Improving a nanobody against a SnoaL-like domain protein, one variant at a time

The target is a SnoaL-like domain-containing protein from Bacteria, and the binder is a nanobody. Residues are numbered sequentially along each chain shown.

Target sequence: MTKQEFKAMLDTLAADWEQKKYDHAASFFAVDVKYGDPIRYQFTSRPELLAFFRNDEGYDQRTVWHTVLFDQELQIGVVEYTYEGTHRYHGMVLIRISGKEITHWREYQHISPLAWEEFVGVTKF
Starting nanobody, the initial parent sequence: QVQLQESGGGLVQAGGSLRLSCAASGSTSSIFAMDWDRQAPGKQRELVATILDDGITFYADSVKGRFTISRDNAKNTVYLQMNSLKPEDTAVYYCNAEVFPTALGGINYWGQGTQVTVSS

Modelled complex:
């Protein structure tokens, strides 16, 4: 996967979720995907991940990708994001790709009422 | 897989106090945040107070200094102590629990709500 393909996939994922196209969003993930947050949750298959996606309550919600880094040799991405929904989160995702599919998705996030620019503050670049 | 049970609503005179309770049960280890929200007739639901899994709290400006959110020691029960109540605090109060936070969204569970009515 190229960096441009990686960014396009991320944009499609955010749009799919916002439009409740959960089957299409789940199709970007390997059947044996490892998806989670180190402490709170871990999903270990596409069917499990799709079931989680379908539990969406249908809020007005959106995700904005900020920093998008992708190493084409390693097929590893690092992405900073803001999610807006019931709460605002800012976070970071480490993503591994094999072929056209996400095999690993590990994230860290923090609830904050601050806008992204204020949240990152003096570390903005 | 999270169930929320609210209690403690009722009728109270202006200047009075109430304490709301929200007991969470089920898969509570995945809870990231718990809230109290309120909705007055004909108005949008608004966030009143939040408590995070690390104990950090947030309040709407309209309730700061009057309302206090707290949690009972990992029992996943939150309270809203409401002091100096005003008629404009009249609303249905909802408990919310957010679980599984992710860049693509989280799952929110809502209680049925409890009515608070503040008479002048």

The structures described here, and whether each substitution raised or lowered binding, were computed and have not been confirmed by measurement.

The substitution F100V trimmed a large aromatic side chain in the binder's CDR3 to a small aliphatic one. Predicted binding was essentially unchanged, so the parent sequence stayed as it was. F100 had packed against Y41, F43 and F52 of the target, and V100 kept all three partners. That probably explains the level result, although a few contacts shifted elsewhere in the interface.

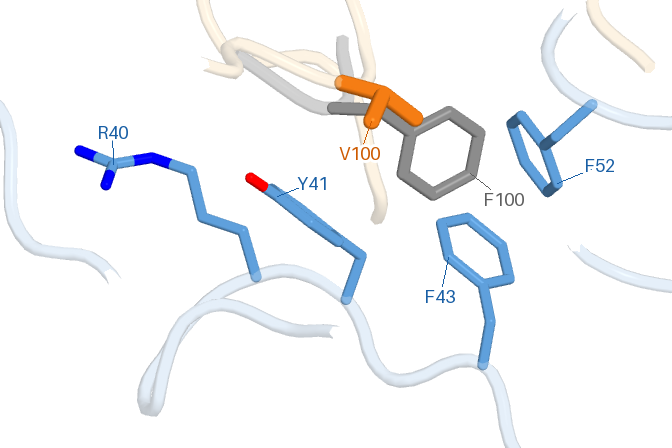
F100V near target residues R40, Y41, F43 and F52, with the old side chain in gray, the new one in orange and the target in blue. Throughout, dashed lines are the polar contacts of just the one model drawn; a bond that most other predictions lack is treated as absent in the text.

A variant combined A33T in CDR1 with G105R in CDR3. It was predicted to bind far more weakly, and the parent sequence was kept. Binder A33 had lain lightly against target H87 and I111, and G105 had brushed W17, F52, Q61 and Y83. The model could not place the variant reliably, so its new contacts are unknown. One plausible reason is that a long, charged arginine did not fit where glycine had no side chain at all, but the two substitutions were not separated.

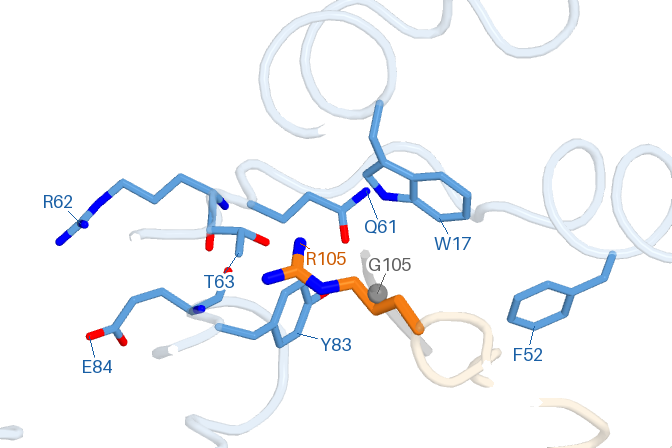
G105R laid onto the parent pose, near target residues W17, F52, Q61 and Y83.

A33V, tested alone, put a slightly larger hydrophobic side chain at the same CDR1 position. Computed binding went up, and A33V was carried into the parent sequence. Where A33 had only skimmed target H87 and I111, V33 packed against both. The added nonpolar surface probably accounts for the gain.

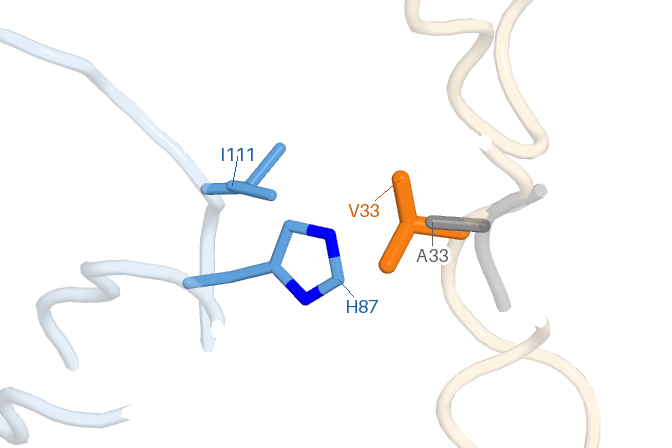
A33V beside target residues H87 and I111.

F58L in CDR2 was paired with G105A in CDR3. This variant ranked far lower in the predictions and was not kept. F58 had packed on target P113, while G105 sat close to W17, F52, Q61, Y83 and Y89 with little real contact. No dependable pose emerged, so the contacts do not explain the drop, and neither substitution can be singled out.

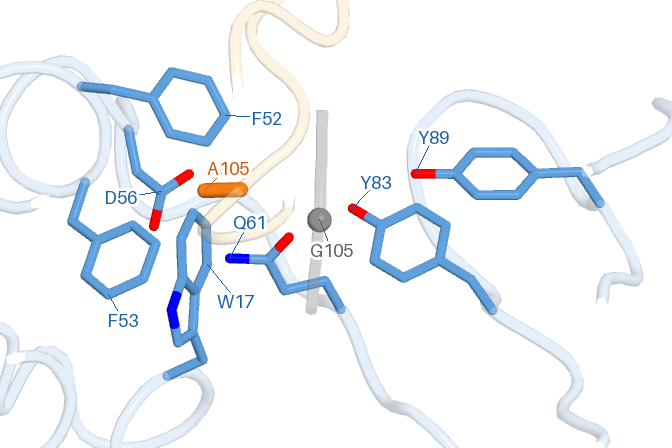
G105A laid onto the parent pose, near target residues W17, F52, Q61, Y83 and Y89.

T102D replaced a neutral hydroxyl side chain in CDR3 with an acidic one. The change was predicted to weaken binding severely, and the parent sequence stood. T102 had hydrogen-bonded to target Y35 and packed on Y35 and F52, while its backbone bonded to Y89. The model found no convincing arrangement for D102. A negative charge close to the target's acidic E107 is a likely cause.

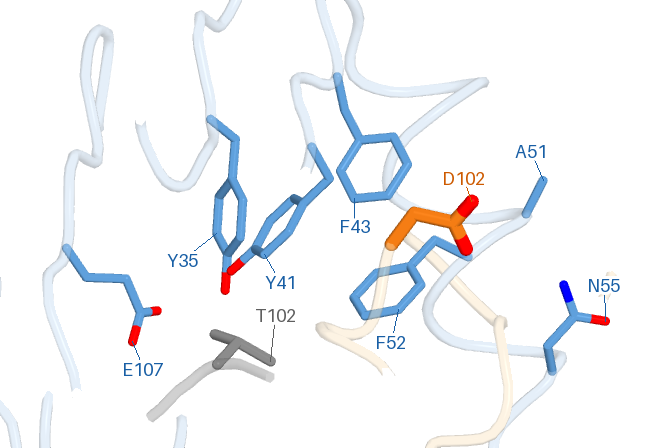
T102D laid onto the parent pose, near target residues Y35, F52 and E107.

Another variant carried D54Y and F58W in CDR2 together with A103M in CDR3. Its predicted binding was greatly reduced, and none of the three was adopted. D54 had held no steady contact with the target, and F58 had packed on P113. A103 was more deeply engaged: its backbone hydrogen-bonded to target T63 and E107, and its side chain packed on W65 and Y81. The new pose could not be trusted. Methionine's extra bulk at 103 may have been hard to accommodate, though the other two substitutions could also have contributed.

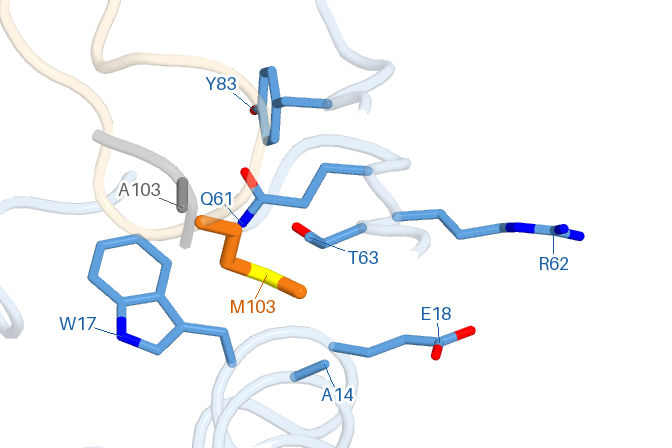
A103M laid onto the parent pose, near target residues W17, T63 and Y83.

Three CDR3 substitutions were then made together: F100V, G106R and I107N. The variant was predicted to bind far more strongly, and all three entered the parent sequence. G106 had offered only a backbone hydrogen bond to target Y89. R106 formed a salt bridge with D56, packed on D56, E57, G58 and Q61, and hydrogen-bonded to the backbone of Y59, while its own backbone bonded to Q61. V100 now packed on R40, Y41, Y89 and Q109, and N107 kept F52 but gave up N55. In CDR1, the backbones of S30 and I31 gained hydrogen bonds to target R40. The positive charge of R106 meeting acidic D56 probably helped, but the three substitutions were not tested apart in this background.

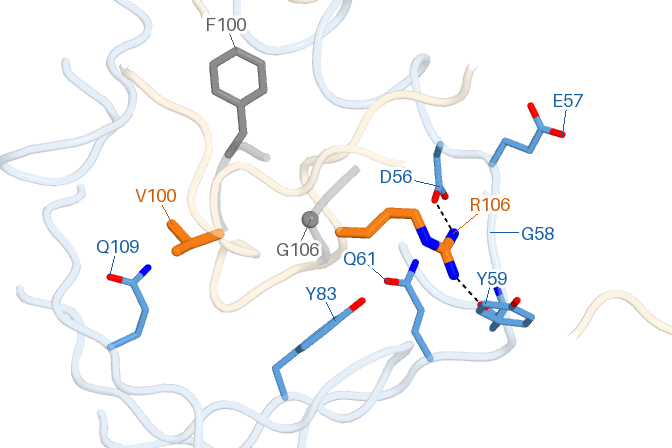
G106R and F100V near target residues D56, E57, Y59, Q61 and Q109.

F32N in CDR1, D53F in CDR2 and L104V in CDR3 were combined next. Computed binding fell sharply, and the parent sequence was retained. F32 had packed on target R40, Y89 and I111; D53 had formed a salt bridge with R40; and L104 had filled a hydrophobic patch made of L13, W17, F29, F53, W65 and W105. No reliable pose was obtained. Phenylalanine carries no charge, so the salt bridge to R40 could not survive, which may be part of the loss.

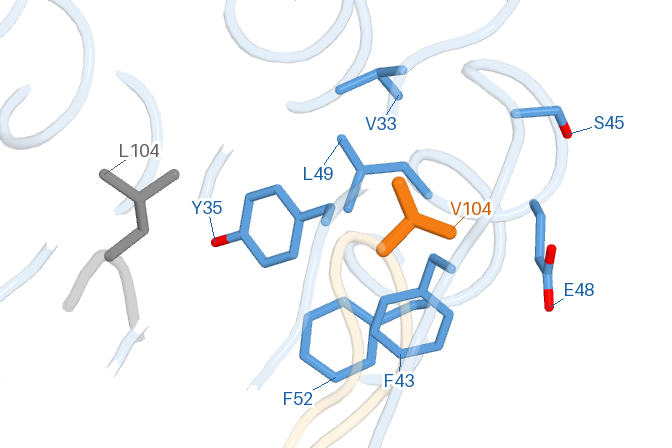
L104V laid onto the parent pose, near target residues V33, Y35, F43 and F52.

A different CDR3 combination was V99N, A103V and R106D. It was expected to hurt binding badly and was set aside. V99 had packed on target R40 and Y41, A103 had its backbone bonds to T63 and E107, and R106 had its salt bridge with D56. The variant's contacts could not be modelled with confidence. Reversing the charge at 106 would set acid against acid, a probable contributor, although the other changes may have mattered too.

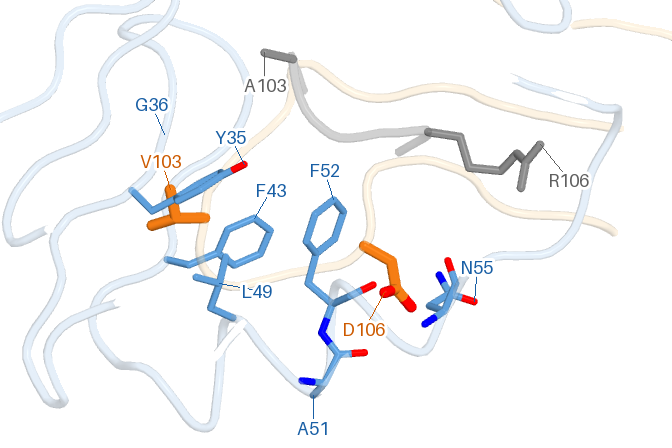
R106D and A103V laid onto the parent pose, near target residues Y35, F43, F52 and N55.

T50E in CDR2 was joined by V100S and A103Y in CDR3. The variant ranked far lower in the predictions, leaving the parent sequence in place. T50 had packed on target H87, V100 on R40, Y41, Y89 and Q109, and A103 on W65 and Y81. Again the model gave no pose worth reading. Tyrosine is much larger than alanine, so crowding at 103 is one possible reason, but the effects of the three were not separated.

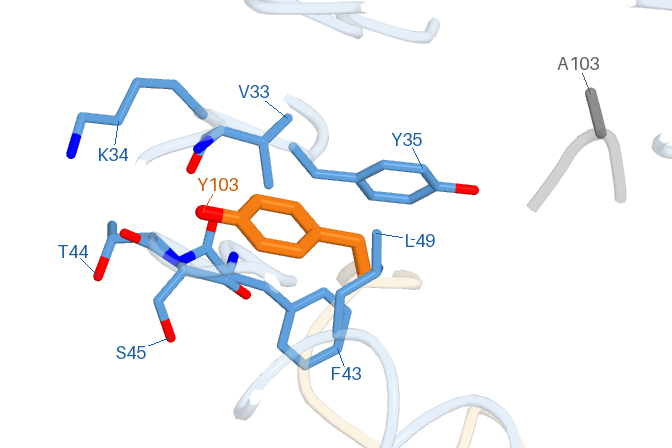
A103Y laid onto the parent pose, near target residues V33, Y35, F43 and L49.

G105F and N108H, both in CDR3, made up another variant. Predicted binding was much reduced, and neither was kept. This time the contacts could be read. F105 formed a backbone hydrogen bond to target N55, and H108 packed on E57, Y59 and T86, with a hydrogen bond to T86 and a backbone bond to E57. Yet the whole pose shifted, and the backbone bonds from binder S30 and I31 to target R40 disappeared. That loss may have outweighed the local gains.

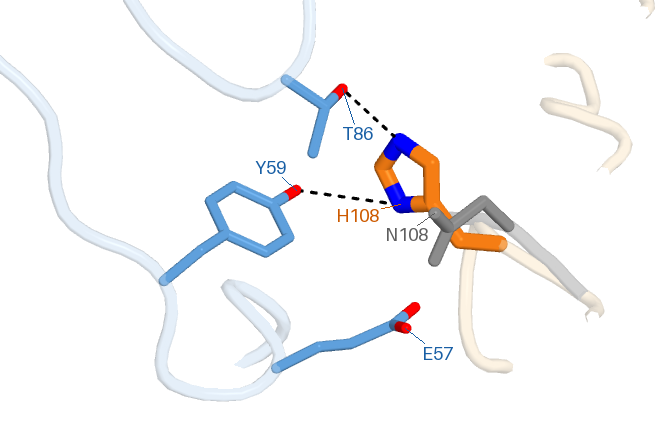
N108H near target residues E57, Y59 and T86, with the old binder laid onto the new pose.

V33M in CDR1 was combined with N107L and N108H in CDR3. This too was predicted to weaken binding greatly, and the parent sequence did not change. M33 packed on target H87 and I111, L107 packed on F52 and N55, and H108 packed on E57 in place of the N108 backbone bond to N55. The S30 and I31 backbone bonds to R40 were lost again, as was F32's packing on Y89. Those losses may explain the drop better than any shortage of local contact.

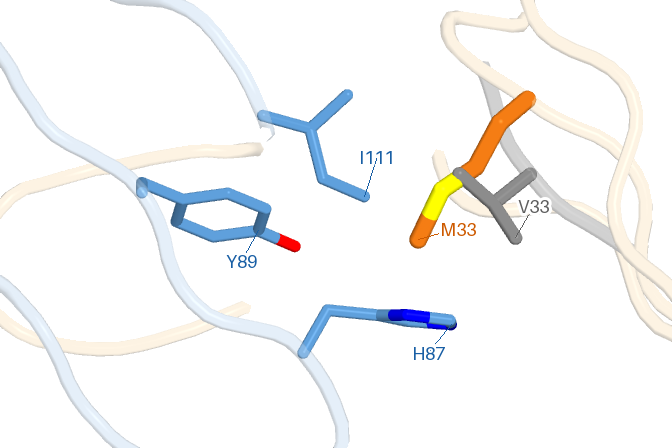
V33M near target residues H87, Y89 and I111.

V99L and T102I enlarged one hydrophobic CDR3 side chain and made another fully nonpolar. Computed binding went down by a wide margin, and both were dropped. V99 had packed on target R40 and Y41, while T102 had hydrogen-bonded to Y35 and packed on Y35, Y41 and F52. The pose was not reliable. Isoleucine has no hydroxyl, so the side-chain bond to Y35 could not form, which is a likely factor.

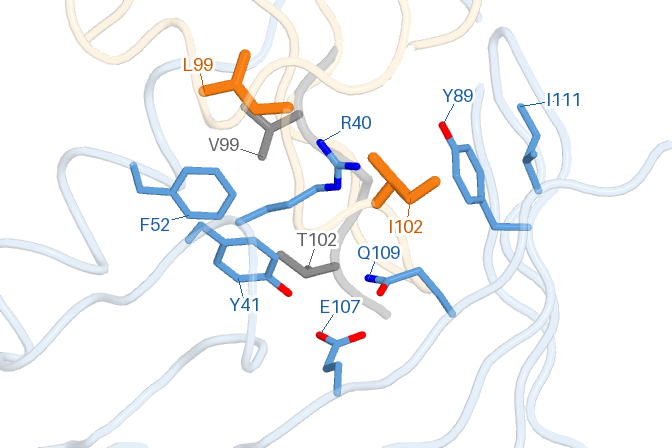
T102I and V99L laid onto the parent pose, near target residues R40, Y41, F52 and E107.

F58S, made alone, replaced an aromatic CDR2 side chain with a small polar one. Predicted binding stayed about level, so the parent sequence kept F58. In this background neither F58 nor S58 held a steady contact with the target, which fits the absence of an effect.

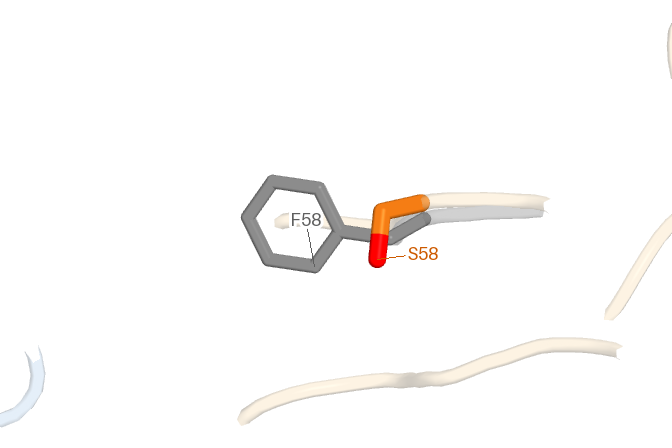
F58S in CDR2, with no target residue close enough to be drawn.

F58S was then paired with T102S in CDR3. The variant was predicted to strengthen binding, and both substitutions joined the parent sequence. S102 kept the hydrogen bond to target Y35, added one to E107, and still packed on Y35 and F52, though no longer on Y41. The backbone of L104 also gained a bond to W17, while W110 lost its packing on G58. Because F58S alone had made almost no difference, the improvement points to T102S, where a smaller side chain kept its hydroxyl.

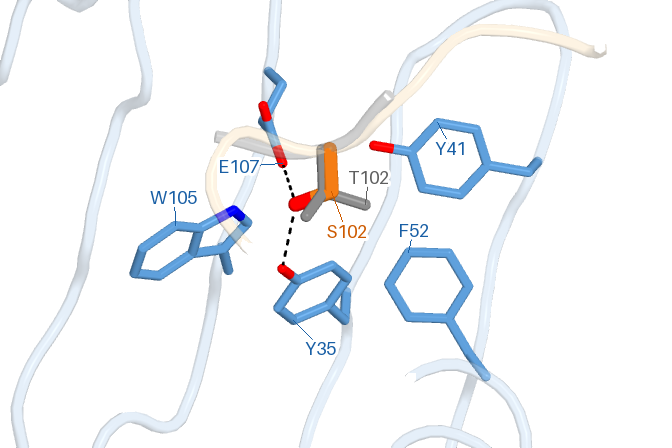
T102S near target residues Y35, Y41, F52 and E107.

That variant was the best overall, and its computed binding was far stronger than that of the starting nanobody. It differed from the start by A33V, F58S, F100V, T102S, G106R and I107N.

Final nanobody: QVQLQESGGGLVQAGGSLRLSCAASGSTSSIFVMDWDRQAPGKQRELVATILDDGITSYADSVKGRFTISRDNAKNTVYLQMNSLKPEDTAVYYCNAEVVPSALGRNNYWGQGTQVTVSS

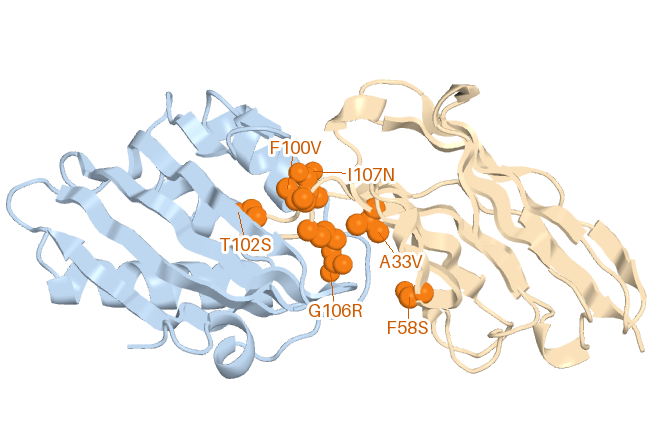
The whole final complex, with the target in pale blue, the binder in pale orange and the side chains that differ from the start as orange spheres.

Taken together, the predictions favor a binder that reaches this target mainly through CDR3, with support from CDR1 and CDR2. Position 102 favored a small hydroxyl side chain facing target Y35 and E107; serine ranked above threonine, while the acidic and purely nonpolar replacements fared badly. Position 106 favored a positive charge near target D56 and E57, and an acid there is best avoided, though both results came from combined substitutions. Binder D53 supplied the opposite charge for target R40 and is worth keeping. Position 33 favored a modest hydrophobic side chain, valine, against target H87 and I111. L104 suited the target's cluster of aromatic and nonpolar residues.

Some positions seemed to tolerate little change. Every larger side chain tried at A103 or G105 came with a steep predicted loss, always alongside other substitutions, so keeping them small is a sensible default rather than a proven rule. N108H also appeared only in variants that ranked far lower. Position 58 was more forgiving, since serine there was neutral by itself. Finally, new local contacts did not guarantee a better prediction: two variants gained some while losing the CDR1 backbone bonds to target R40, and both ranked far lower.